Mutating an antibody Fv against a bacterial DUF4258 domain-containing protein

Target, a bacterial DUF4258 domain-containing protein: MDKNYGNVIWTNHVLQRLTERHISQADSWATWRNPDNSRYAASRSAWVYYRTIGGKKFEVVAKKNKQGQWVILSVWCKPVFKNKSKQSKSNSFWKLILNQLFW

Starting antibody variable domains: VH: EVQLVQSGAEVKKPGASVKVSCEASGYIFRGYTHNWVRQATGQGPEWMGWMLLRYDLDGYAQKFQGRVTLTGDTSISTAYMELSSLRSEDTAVYYCARNKGSYYSDLDQYLALWGRGTLVTVSS VL: DIVMTQSPSILSASVGDRVTITCRASQTIRDYLAWYQQKPAEAPKLLIYKASTLHSGVPSRFSGSGSGTEFTLTISSLQPDDFGIYYCQQSYYLPANFGQGTKVEIK

The predicted pose of the binder on its target:
Amino acid sequence: MDKNYGNVIWTNHVLQRLTERHISQADSWATWRNPDNSRYAASRSAWVYYRTIGGKKFEVVAKKNKQGQWVILSVWCKPVFKNKSKQSKSNSFWKLILNQLFW
Amino acid sequence: EVQLVQSGAEVKKPGASVKVSCEASGYIFRGYTHNWVRQATGQGPEWMGWMLLRYDLDGYAQKFQGRVTLTGDTSISTAYMELSSLRSEDTAVYYCARNKGSYYSDLDQYLALWGRGTLVTVSS
Amino acid sequence: DIVMTQSPSILSASVGDRVTITCRASQTIRDYLAWYQQKPAEAPKLLIYKASTLHSGVPSRFSGSGSGTEFTLTISSLQPDDFGIYYCQQSYYLPANFGQGTKVEIK
Repeated sequence: MDKNYGNVIWTNHVLQRLTERHISQADSWATWRNPDNSRYAASRSAWVYYRTIGGKKFEVVAKKNKQGQWVILSVWCKPVFKNKSKQSKSNSFWKLILNQLFW
Repeated sequence: EVQLVQSGAEVKKPGASVKVSCEASGYIFRGYTHNWVRQATGQGPEWMGWMLLRYDLDGYAQKFQGRVTLTGDTSISTAYMELSSLRSEDTAVYYCARNKGSYYSDLDQYLALWGRGTLVTVSS
Repeated sequence: DIVMTQSPSILSASVGDRVTITCRASQTIRDYLAWYQQKPAEAPKLLIYKASTLHSGVPSRFSGSGSGTEFTLTISSLQPDDFGIYYCQQSYYLPANFGQGTKVEIK
């Protein structure tokens, strides 16, 4: 059931990460489905999707497989602080996380 | 017994293609990454690409993009690597290798199990 | 592509010596680093994964350390069975490429 949430494929690695880090699968899916921003990472042959939901900034990495289905390869989230200085540090944190290819 | 058994040596002419097979035993074939690594005489290993049939994922080093195709047949637990438009520089031993993997860590690239290698010689 | 640079290229040592091999990545790879041993006419064998975790069946005289861009493989007391070529491999980026190798010879 959770492996196919929202008609995309979730790897066992990602499902484990969601549990270990208490990351919402629904919010991760929403980040992939309706992102605030996205970009293609050529060095990973994968798309990276970003969205802020409920005071947390999400990053979701996904790729189409050989059958044209979307596979969720990585999920991250971090609390977003309201003041400018903490928001700046949060953005820098996401840049560091973005360099992860194998999760 | 857990092992990878590769097809025998091949001699090819420039411009031809080669398809190397890698038969797995002793584990659930579709659940692990199968990687292909080649090594020319006197050189270090060169990672070529990977596939994971559980999710129908693959990935290739950009150097080989367009020339290499990785496939698998779960019914006979066999991975294949096909390299096209061969040149003399492609002369090497080609290894298949399986990741360490586990149910909860199925995407790692720590190559814990290796075949013995398949020598592919490209000459006129 | 990430460049993985090993040093030294050739290391001559006696049985019983403490041997250290280094591996440097051109960008941070965190701890996504593996070490392999290759003997003549054989496939590489996994020694260490995740920078410092010993693979099952590997003798405890082997150890790994480091993170980010600098990594070491240490053999605490070199044995006759340990000569060969050692490779590091990163798996943080694609391609999951190897270092150029360090040949360990018996002096």

Every structure and binding effect described here was computed, and none was measured in a laboratory. Residues are numbered sequentially along each chain, not by an antibody numbering scheme.

The site on the target combined strands, loops and short stretches of helix. In the starting model, heavy-chain Tyr55 to Asp58, in CDR-H2, lay against target Ile9, Thr11, Asn12, Lys63, Asn65 to Gln67, Val71 and Leu73. CDR-H3 touched target Thr11, Gln16 and Phe102, while CDR-L3 reached Gln100 and Leu101. Each variant was built from, and compared with, the best design so far, called the template.

The first variant changed heavy-chain Tyr103 to Asp, in CDR-H3, and light-chain Tyr93 to Asn, in CDR-L3. It ranked better and became the template. Both tyrosines had only grazed the target. Heavy-chain Asp103 now hydrogen-bonded to the backbone of target Asn12 and His13, at the start of a helix, where exposed amide groups often welcome a carboxylate. Light-chain Asn93 hydrogen-bonded to target Ser43. The antibody also shifted, bringing heavy-chain Tyr104 onto target Leu73 and heavy-chain Asp106 onto target Trp103, so neither mutation could claim the gain alone.

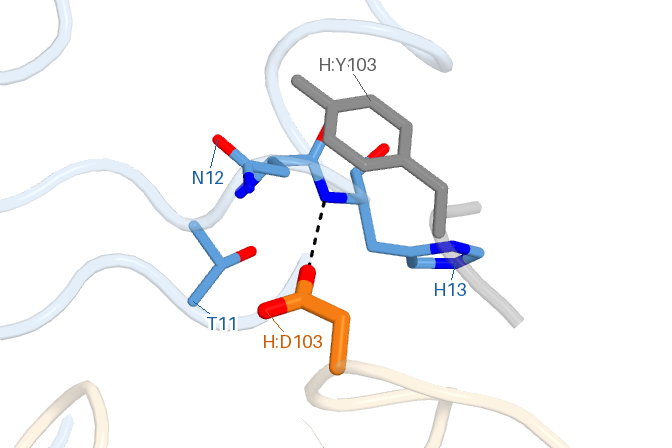
Heavy-chain Tyr103 to Asp near target Thr11, Asn12 and His13, with the old binder laid onto the new pose, the old side chain gray, the new one orange and the target blue. Dashes in these pictures mark polar contacts in a single prediction; the text goes by what most predictions agree on, which may be fewer bonds.

Changing heavy-chain Tyr104 to Lys was expected to hurt binding and was not kept. The tyrosine had rested on target Leu73 and Trp103, whereas the lysine lay against Gln16 and made a backbone hydrogen bond to His13. The pose moved, and heavy-chain Asp103 lost its hold on target Asn12. A flexible, charged side chain was probably a poor substitute for a ring on that hydrophobic surface.

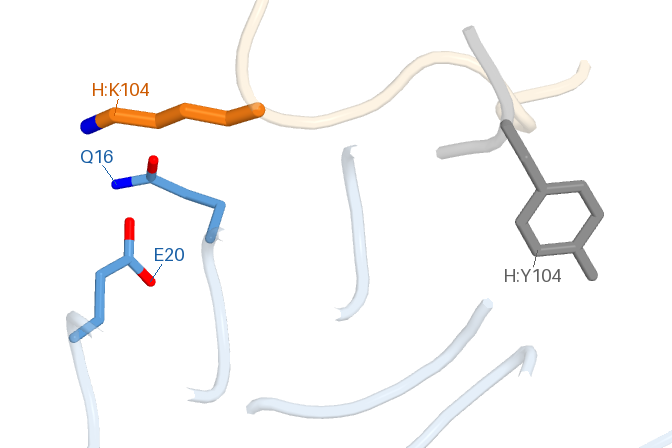
Heavy-chain Tyr104 to Lys, overlaid in the new pose, with target Gln16 and Glu20.

With heavy-chain Asp106 to Leu, also in CDR-H3, the modelled interface improved, and this variant became the template. The aspartate had formed a salt bridge with target Arg17 while touching Trp103. Leucine gave up the bridge but kept the tryptophan contact, and light-chain Asn93 gained a hydrogen bond to target Arg44. A nonpolar partner for the indole ring was apparently worth more than the ion pair.

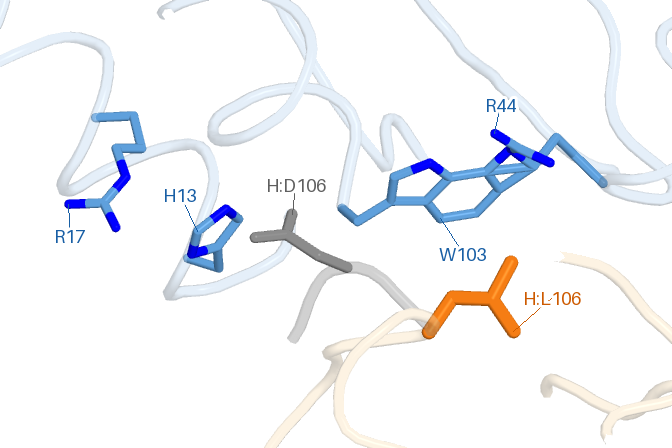
Heavy-chain Asp106 to Leu among target His13, Arg17, Arg44 and Trp103.

Heavy-chain Asp103 to Asn, together with heavy-chain Leu106 to Met, ranked worse. The asparagine traded a hydrogen bond to target Asn12 for bonds to Gln16 and the His13 backbone. The methionine left target Trp103 for Arg44 and Leu73. Either losing the charge at the helix or leaving the tryptophan could have been responsible.

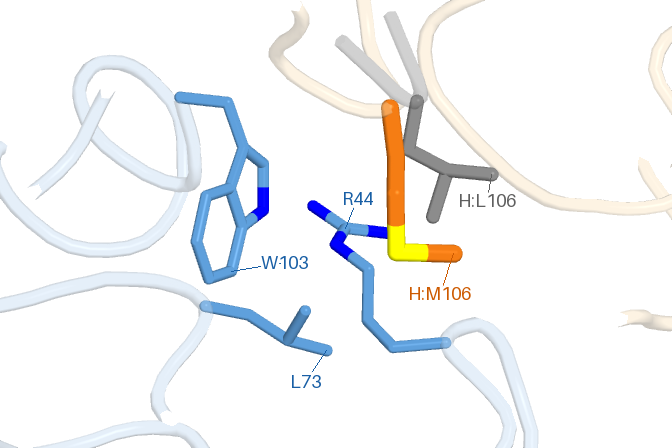
Heavy-chain Leu106 to Met with target Arg44, Leu73 and Trp103.

The next variant paired heavy-chain Leu107 to Arg with light-chain Ala96 to Phe, and its ranking was essentially unchanged. The leucine had touched target Trp103, while the arginine sat close to the like charge of target Arg44. Light-chain position 96 made no lasting target contact in either form. Light-chain Tyr92 and Asn93 lost their hydrogen bonds to target Arg44, though new packing on target Leu73 and Ser45 may have compensated. The template stayed.

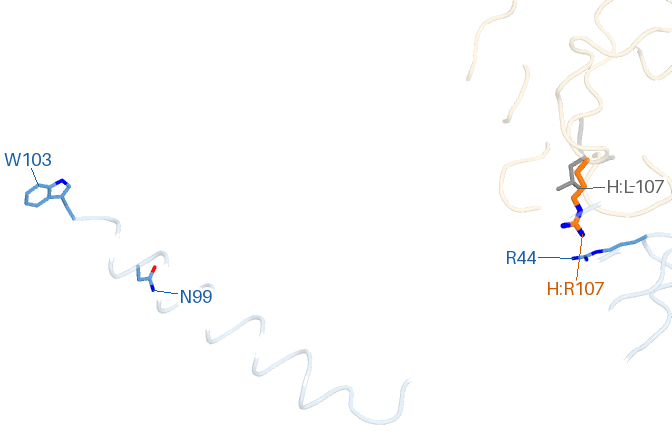
Heavy-chain Leu107 to Arg with target Arg44, Asn99 and Trp103.

Heavy-chain Leu106 to Ile and Leu107 to Met, made together, were expected neither to help nor to hurt. Both leucines had contacted target Trp103. The isoleucine lay on neighboring Phe102 instead, and the methionine found no stable partner. Position 106 thus still met an aromatic ring, and the contact from position 107 seemed dispensable.

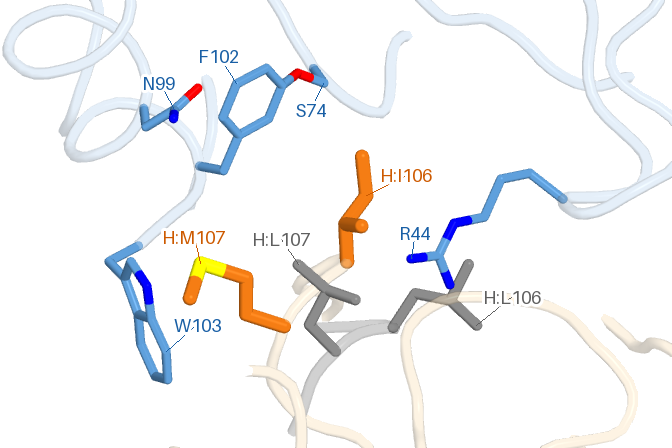
Heavy-chain Leu106 to Ile and Leu107 to Met with target Arg44, Ser74, Asn99, Phe102 and Trp103.

Combining heavy-chain Asp58 to Tyr with heavy-chain Leu106 to Phe also ranked level with the template. The tyrosine leaned on target Lys66 as the aspartate had, and the phenylalanine retained target Trp103 while adding Arg44. Heavy-chain Asp56 gained a hydrogen bond to the target Gln67 backbone, but heavy-chain Leu70, in the framework, lost its bond to target Lys66. The larger rings were accommodated without a net benefit.

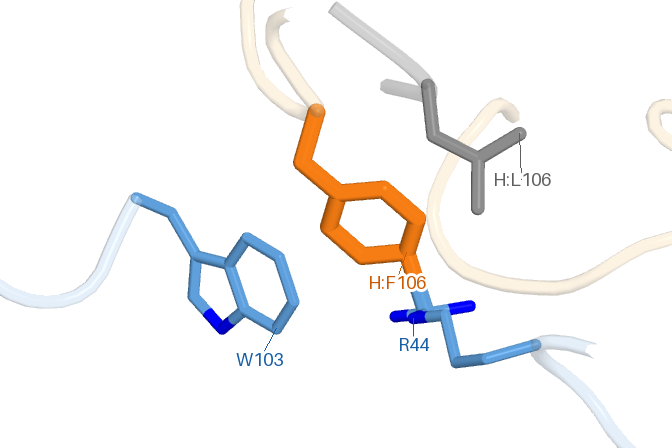
Heavy-chain Leu106 to Phe beside target Arg44 and Trp103.

Heavy-chain Asp56 to Asn with light-chain Tyr92 to Trp left predicted binding about where it was. The asparagine preserved the backbone-to-backbone hydrogen bond with target Lys66 and now hydrogen-bonded to Gln67. The tryptophan settled against target Asn99 and Trp103, but the tyrosine's backbone bond to target Arg44 was gone. These exchanges may have cancelled out.

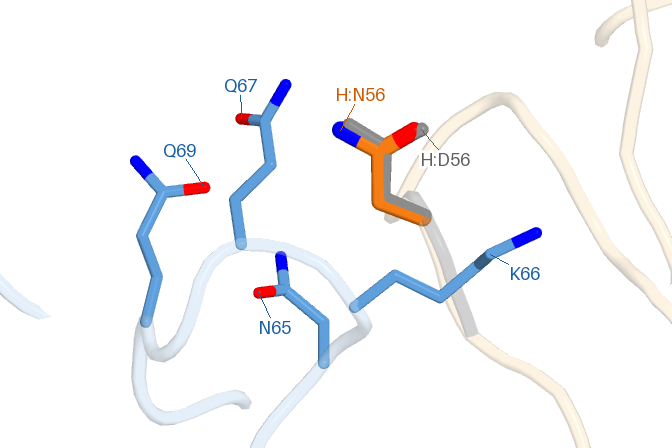
Heavy-chain Asp56 to Asn with target Asn65, Lys66, Gln67 and Gln69.

On its own, heavy-chain Asp56 to Asn likewise made no real difference to the ranking. It no longer touched target Gln67 but kept the contact with Asn65 and the backbone pairing with Lys66. Since both residues offered the same main-chain bond, the negative charge appeared to matter little here.

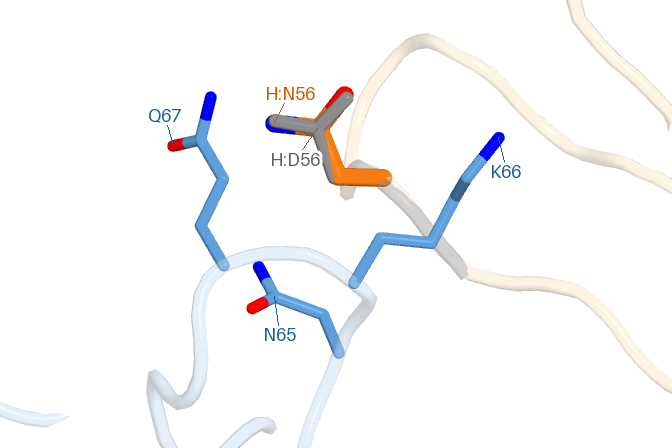
Heavy-chain Asp56 to Asn, as a single mutation, with target Asn65, Lys66 and Gln67.

Heavy-chain Tyr55 to Gln was predicted to diminish binding sharply. The tyrosine ring had covered target Ile9, Thr11 and Val71, and its hydroxyl had bonded to the Asn12 backbone. Glutamine retained only a backbone bond to target Asn65. The pose shifted, contacts with target Lys66 and Leu73 were lost elsewhere, and heavy-chain Arg54 came near the like-charged target Lys3. This spreading disruption suggested that the tyrosine anchored the interface.

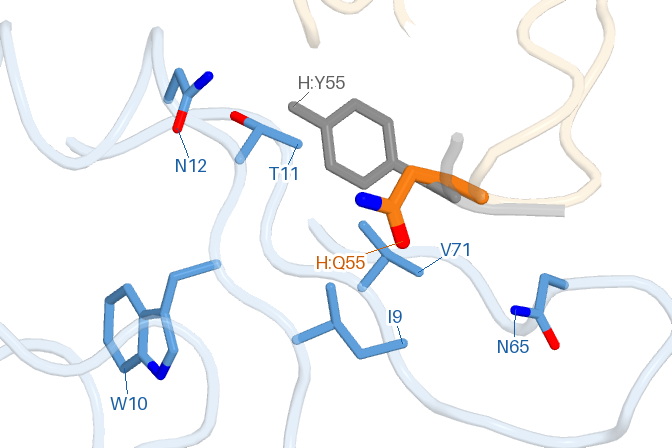
Heavy-chain Tyr55 to Gln with target Ile9, Trp10, Thr11, Asn12, Asn65 and Val71.

A variant that returned heavy-chain Leu106 to Asp and changed light-chain Arg30 to Ala, in CDR-L1, was inferior by the score. The aspartate touched target Gln100 instead of Trp103. The arginine had only brushed target Leu96 and Asn99, and alanine made no lasting contact. The result agreed with the earlier preference for leucine at position 106, although removing the arginine may have contributed.

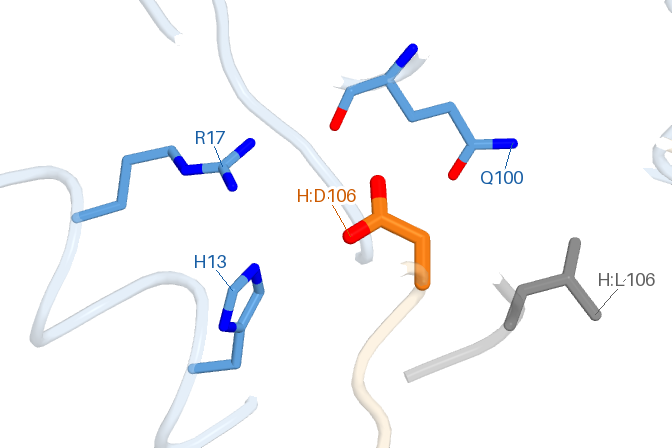
Heavy-chain Leu106 to Asp, overlaid in the new pose, with target His13, Arg17 and Gln100.

When heavy-chain Asp58 to Ser was combined with light-chain Asn93 to Ile, the modelled interface deteriorated. The short serine hardly reached target Lys66, on which the aspartate had rested. Isoleucine still touched target Ser43 but could not reproduce the asparagine's hydrogen bond to Arg44, and light-chain Leu94 lost its backbone pairing with target Ser43. New contacts from heavy-chain Asp56 apparently did not make up for these losses.

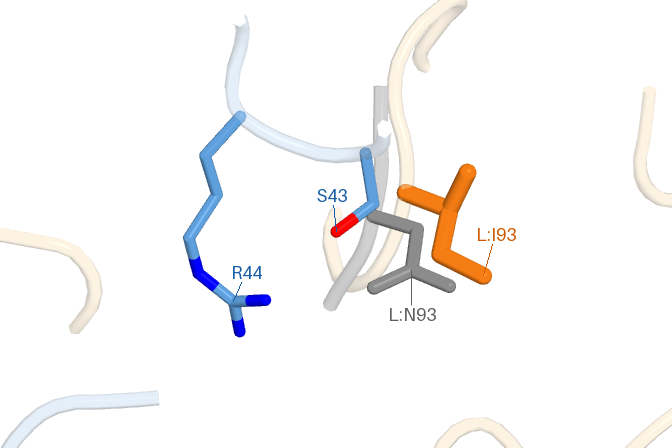
Light-chain Asn93 to Ile beside target Ser43 and Arg44.

Heavy-chain Leu106 to Ile, made alone, ranked about the same as the template. Isoleucine lay against target Trp103 just as leucine had, which suggested that nonpolar character counted for more here than the exact branching.

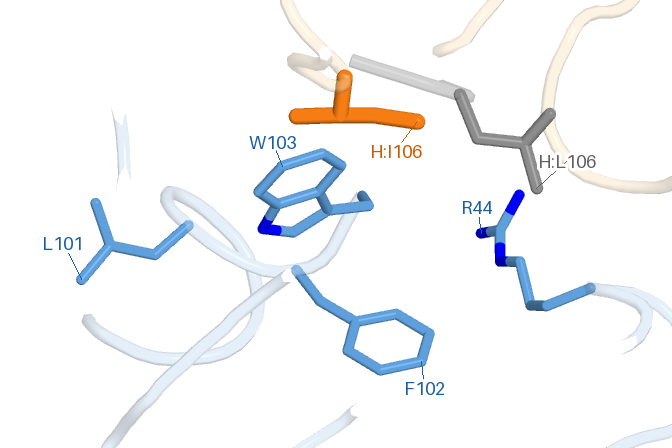
Heavy-chain Leu106 to Ile, overlaid in the new pose, with target Arg44, Leu101, Phe102 and Trp103.

Heavy-chain Asp58 to Thr plus light-chain Arg30 to Trp ranked far worse. Threonine maintained the contact with target Lys66, and tryptophan pressed against target Asn99, which the arginine had scarcely met. Heavy-chain Asp56 gained a hydrogen bond to target Gln67, while light-chain Asn93 lost its bond to target Arg44. These modest changes did not explain so large a drop.

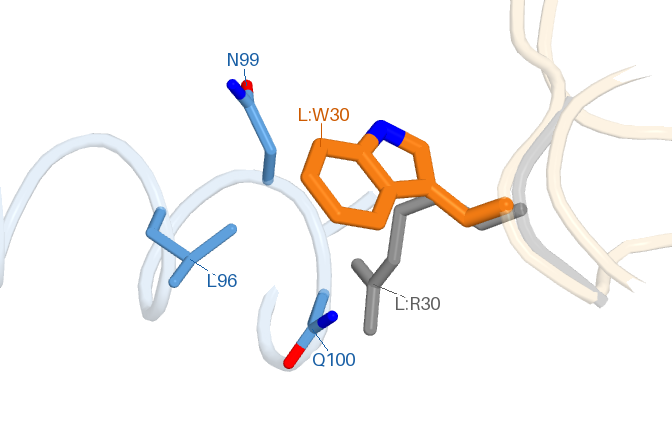
Light-chain Arg30 to Trp with target Leu96, Asn99 and Gln100.

Heavy-chain Gln109 to Phe and light-chain Leu94 to Glu were together predicted to boost binding, and both entered the template. Heavy-chain position 109 had no persistent target contact before or after. The glutamate, like the leucine, paired its backbone with target Ser43 and lay against Arg44. Elsewhere, light-chain Arg30 gained a hydrogen bond to the target Asn99 backbone. A negative charge beside the target's arginine may have helped, but no salt bridge appeared, and neither mutation was tested alone.

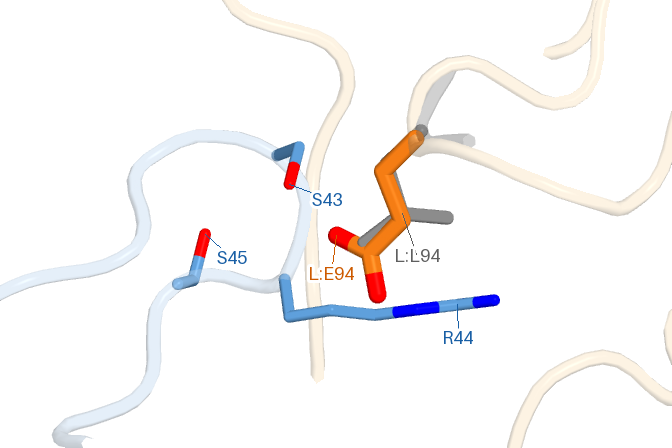
Light-chain Leu94 to Glu with target Ser43, Arg44 and Ser45.

Changing heavy-chain Tyr104 to Arg along with light-chain Ala96 to Phe was expected to hurt considerably. The tyrosine's contact with target Leu73 vanished, and the arginine only skimmed target Asn12 and Gln16. The phenylalanine again stayed clear of the target, and light-chain Arg30 lost its bond to target Asn99. Because lysine had also fared poorly at position 104, replacing the ring with a positive side chain was the likelier cause.

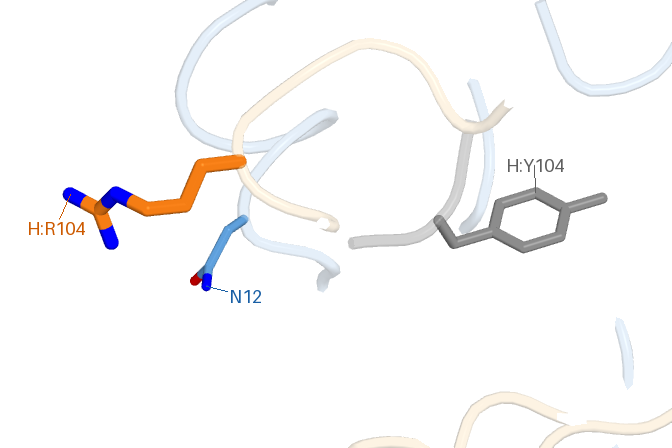
Heavy-chain Tyr104 to Arg, overlaid in the new pose, with target Asn12.

Heavy-chain Tyr55 to Phe with heavy-chain Gly59 to Asp was markedly inferior by the score. Phenylalanine still covered target Ile9, Thr11 and Val71 but had no hydroxyl for the Asn12 backbone. Where glycine had hardly met the target, aspartate formed a salt bridge with Lys63 and a hydrogen bond to Ser45, yet heavy-chain Asp58 lost its backbone bond to target Lys63. The missing hydroxyl, a disturbed loop after the loss of glycine, or both may have outweighed the new bonds.

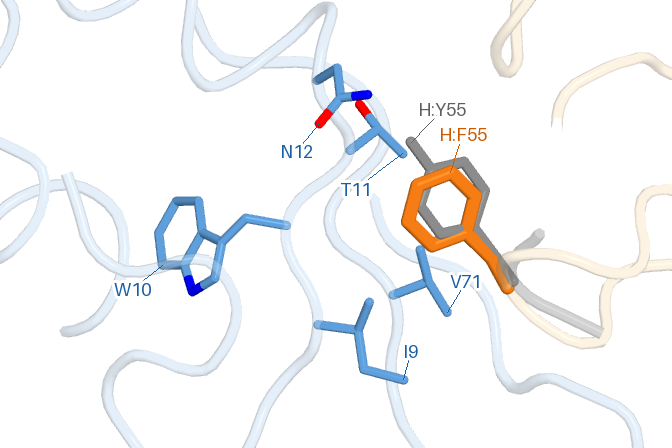
Heavy-chain Tyr55 to Phe with target Ile9, Trp10, Thr11, Asn12 and Val71.

The best design overall carried heavy-chain Tyr103 to Asp, Asp106 to Leu and Gln109 to Phe, with light-chain Tyr93 to Asn and Leu94 to Glu. It ranked far better than the start, and its interface was predicted with confidence.

Its sequence was: VH: EVQLVQSGAEVKKPGASVKVSCEASGYIFRGYTHNWVRQATGQGPEWMGWMLLRYDLDGYAQKFQGRVTLTGDTSISTAYMELSSLRSEDTAVYYCARNKGSDYSLLDFYLALWGRGTLVTVSS VL: DIVMTQSPSILSASVGDRVTITCRASQTIRDYLAWYQQKPAEAPKLLIYKASTLHSGVPSRFSGSGSGTEFTLTISSLQPDDFGIYYCQQSYNEPANFGQGTKVEIK

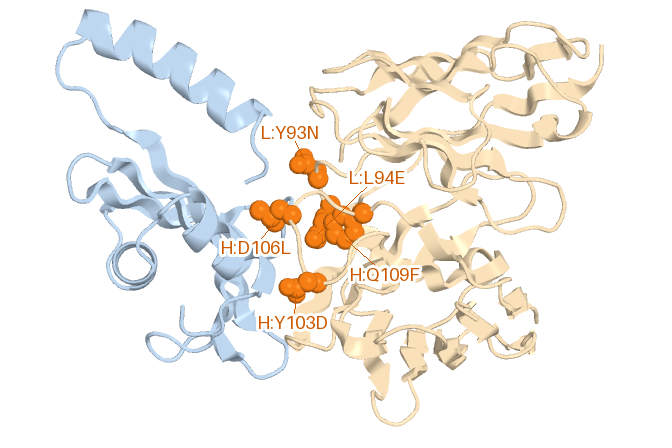
The final complex, with the target pale blue, the binder pale orange and the side chains that differ from the start as orange spheres.

Against this target, the predictions favored a tyrosine at heavy-chain position 55, with its ring on target Ile9, Thr11 and Val71 and its hydroxyl at the Asn12 backbone. The adjoining CDR-H2 residues supplied backbone bonds to target Lys63 and Lys66. In CDR-H3, the preferred arrangement placed aspartate at 103 by the start of the target's helix, tyrosine at 104 on target Leu73, and a nonpolar residue at 106 against target Trp103. Leucine and isoleucine served equally there, as did phenylalanine in a paired variant. On the light chain, the predictions favored Asn93 and Glu94 along target Ser43 and Arg44, and keeping Arg30 near target Asn99, though all of that evidence came from paired mutations.

The predictions argued against replacing heavy-chain Tyr55, putting a positive side chain at heavy-chain 104, or placing aspartate at heavy-chain 106. Small polar residues at heavy-chain 58 were also suspect, although never tested alone. A salt bridge did not guarantee a better ranking, and the favored designs combined covered hydrophobic patches with hydrogen bonds to the target's backbone.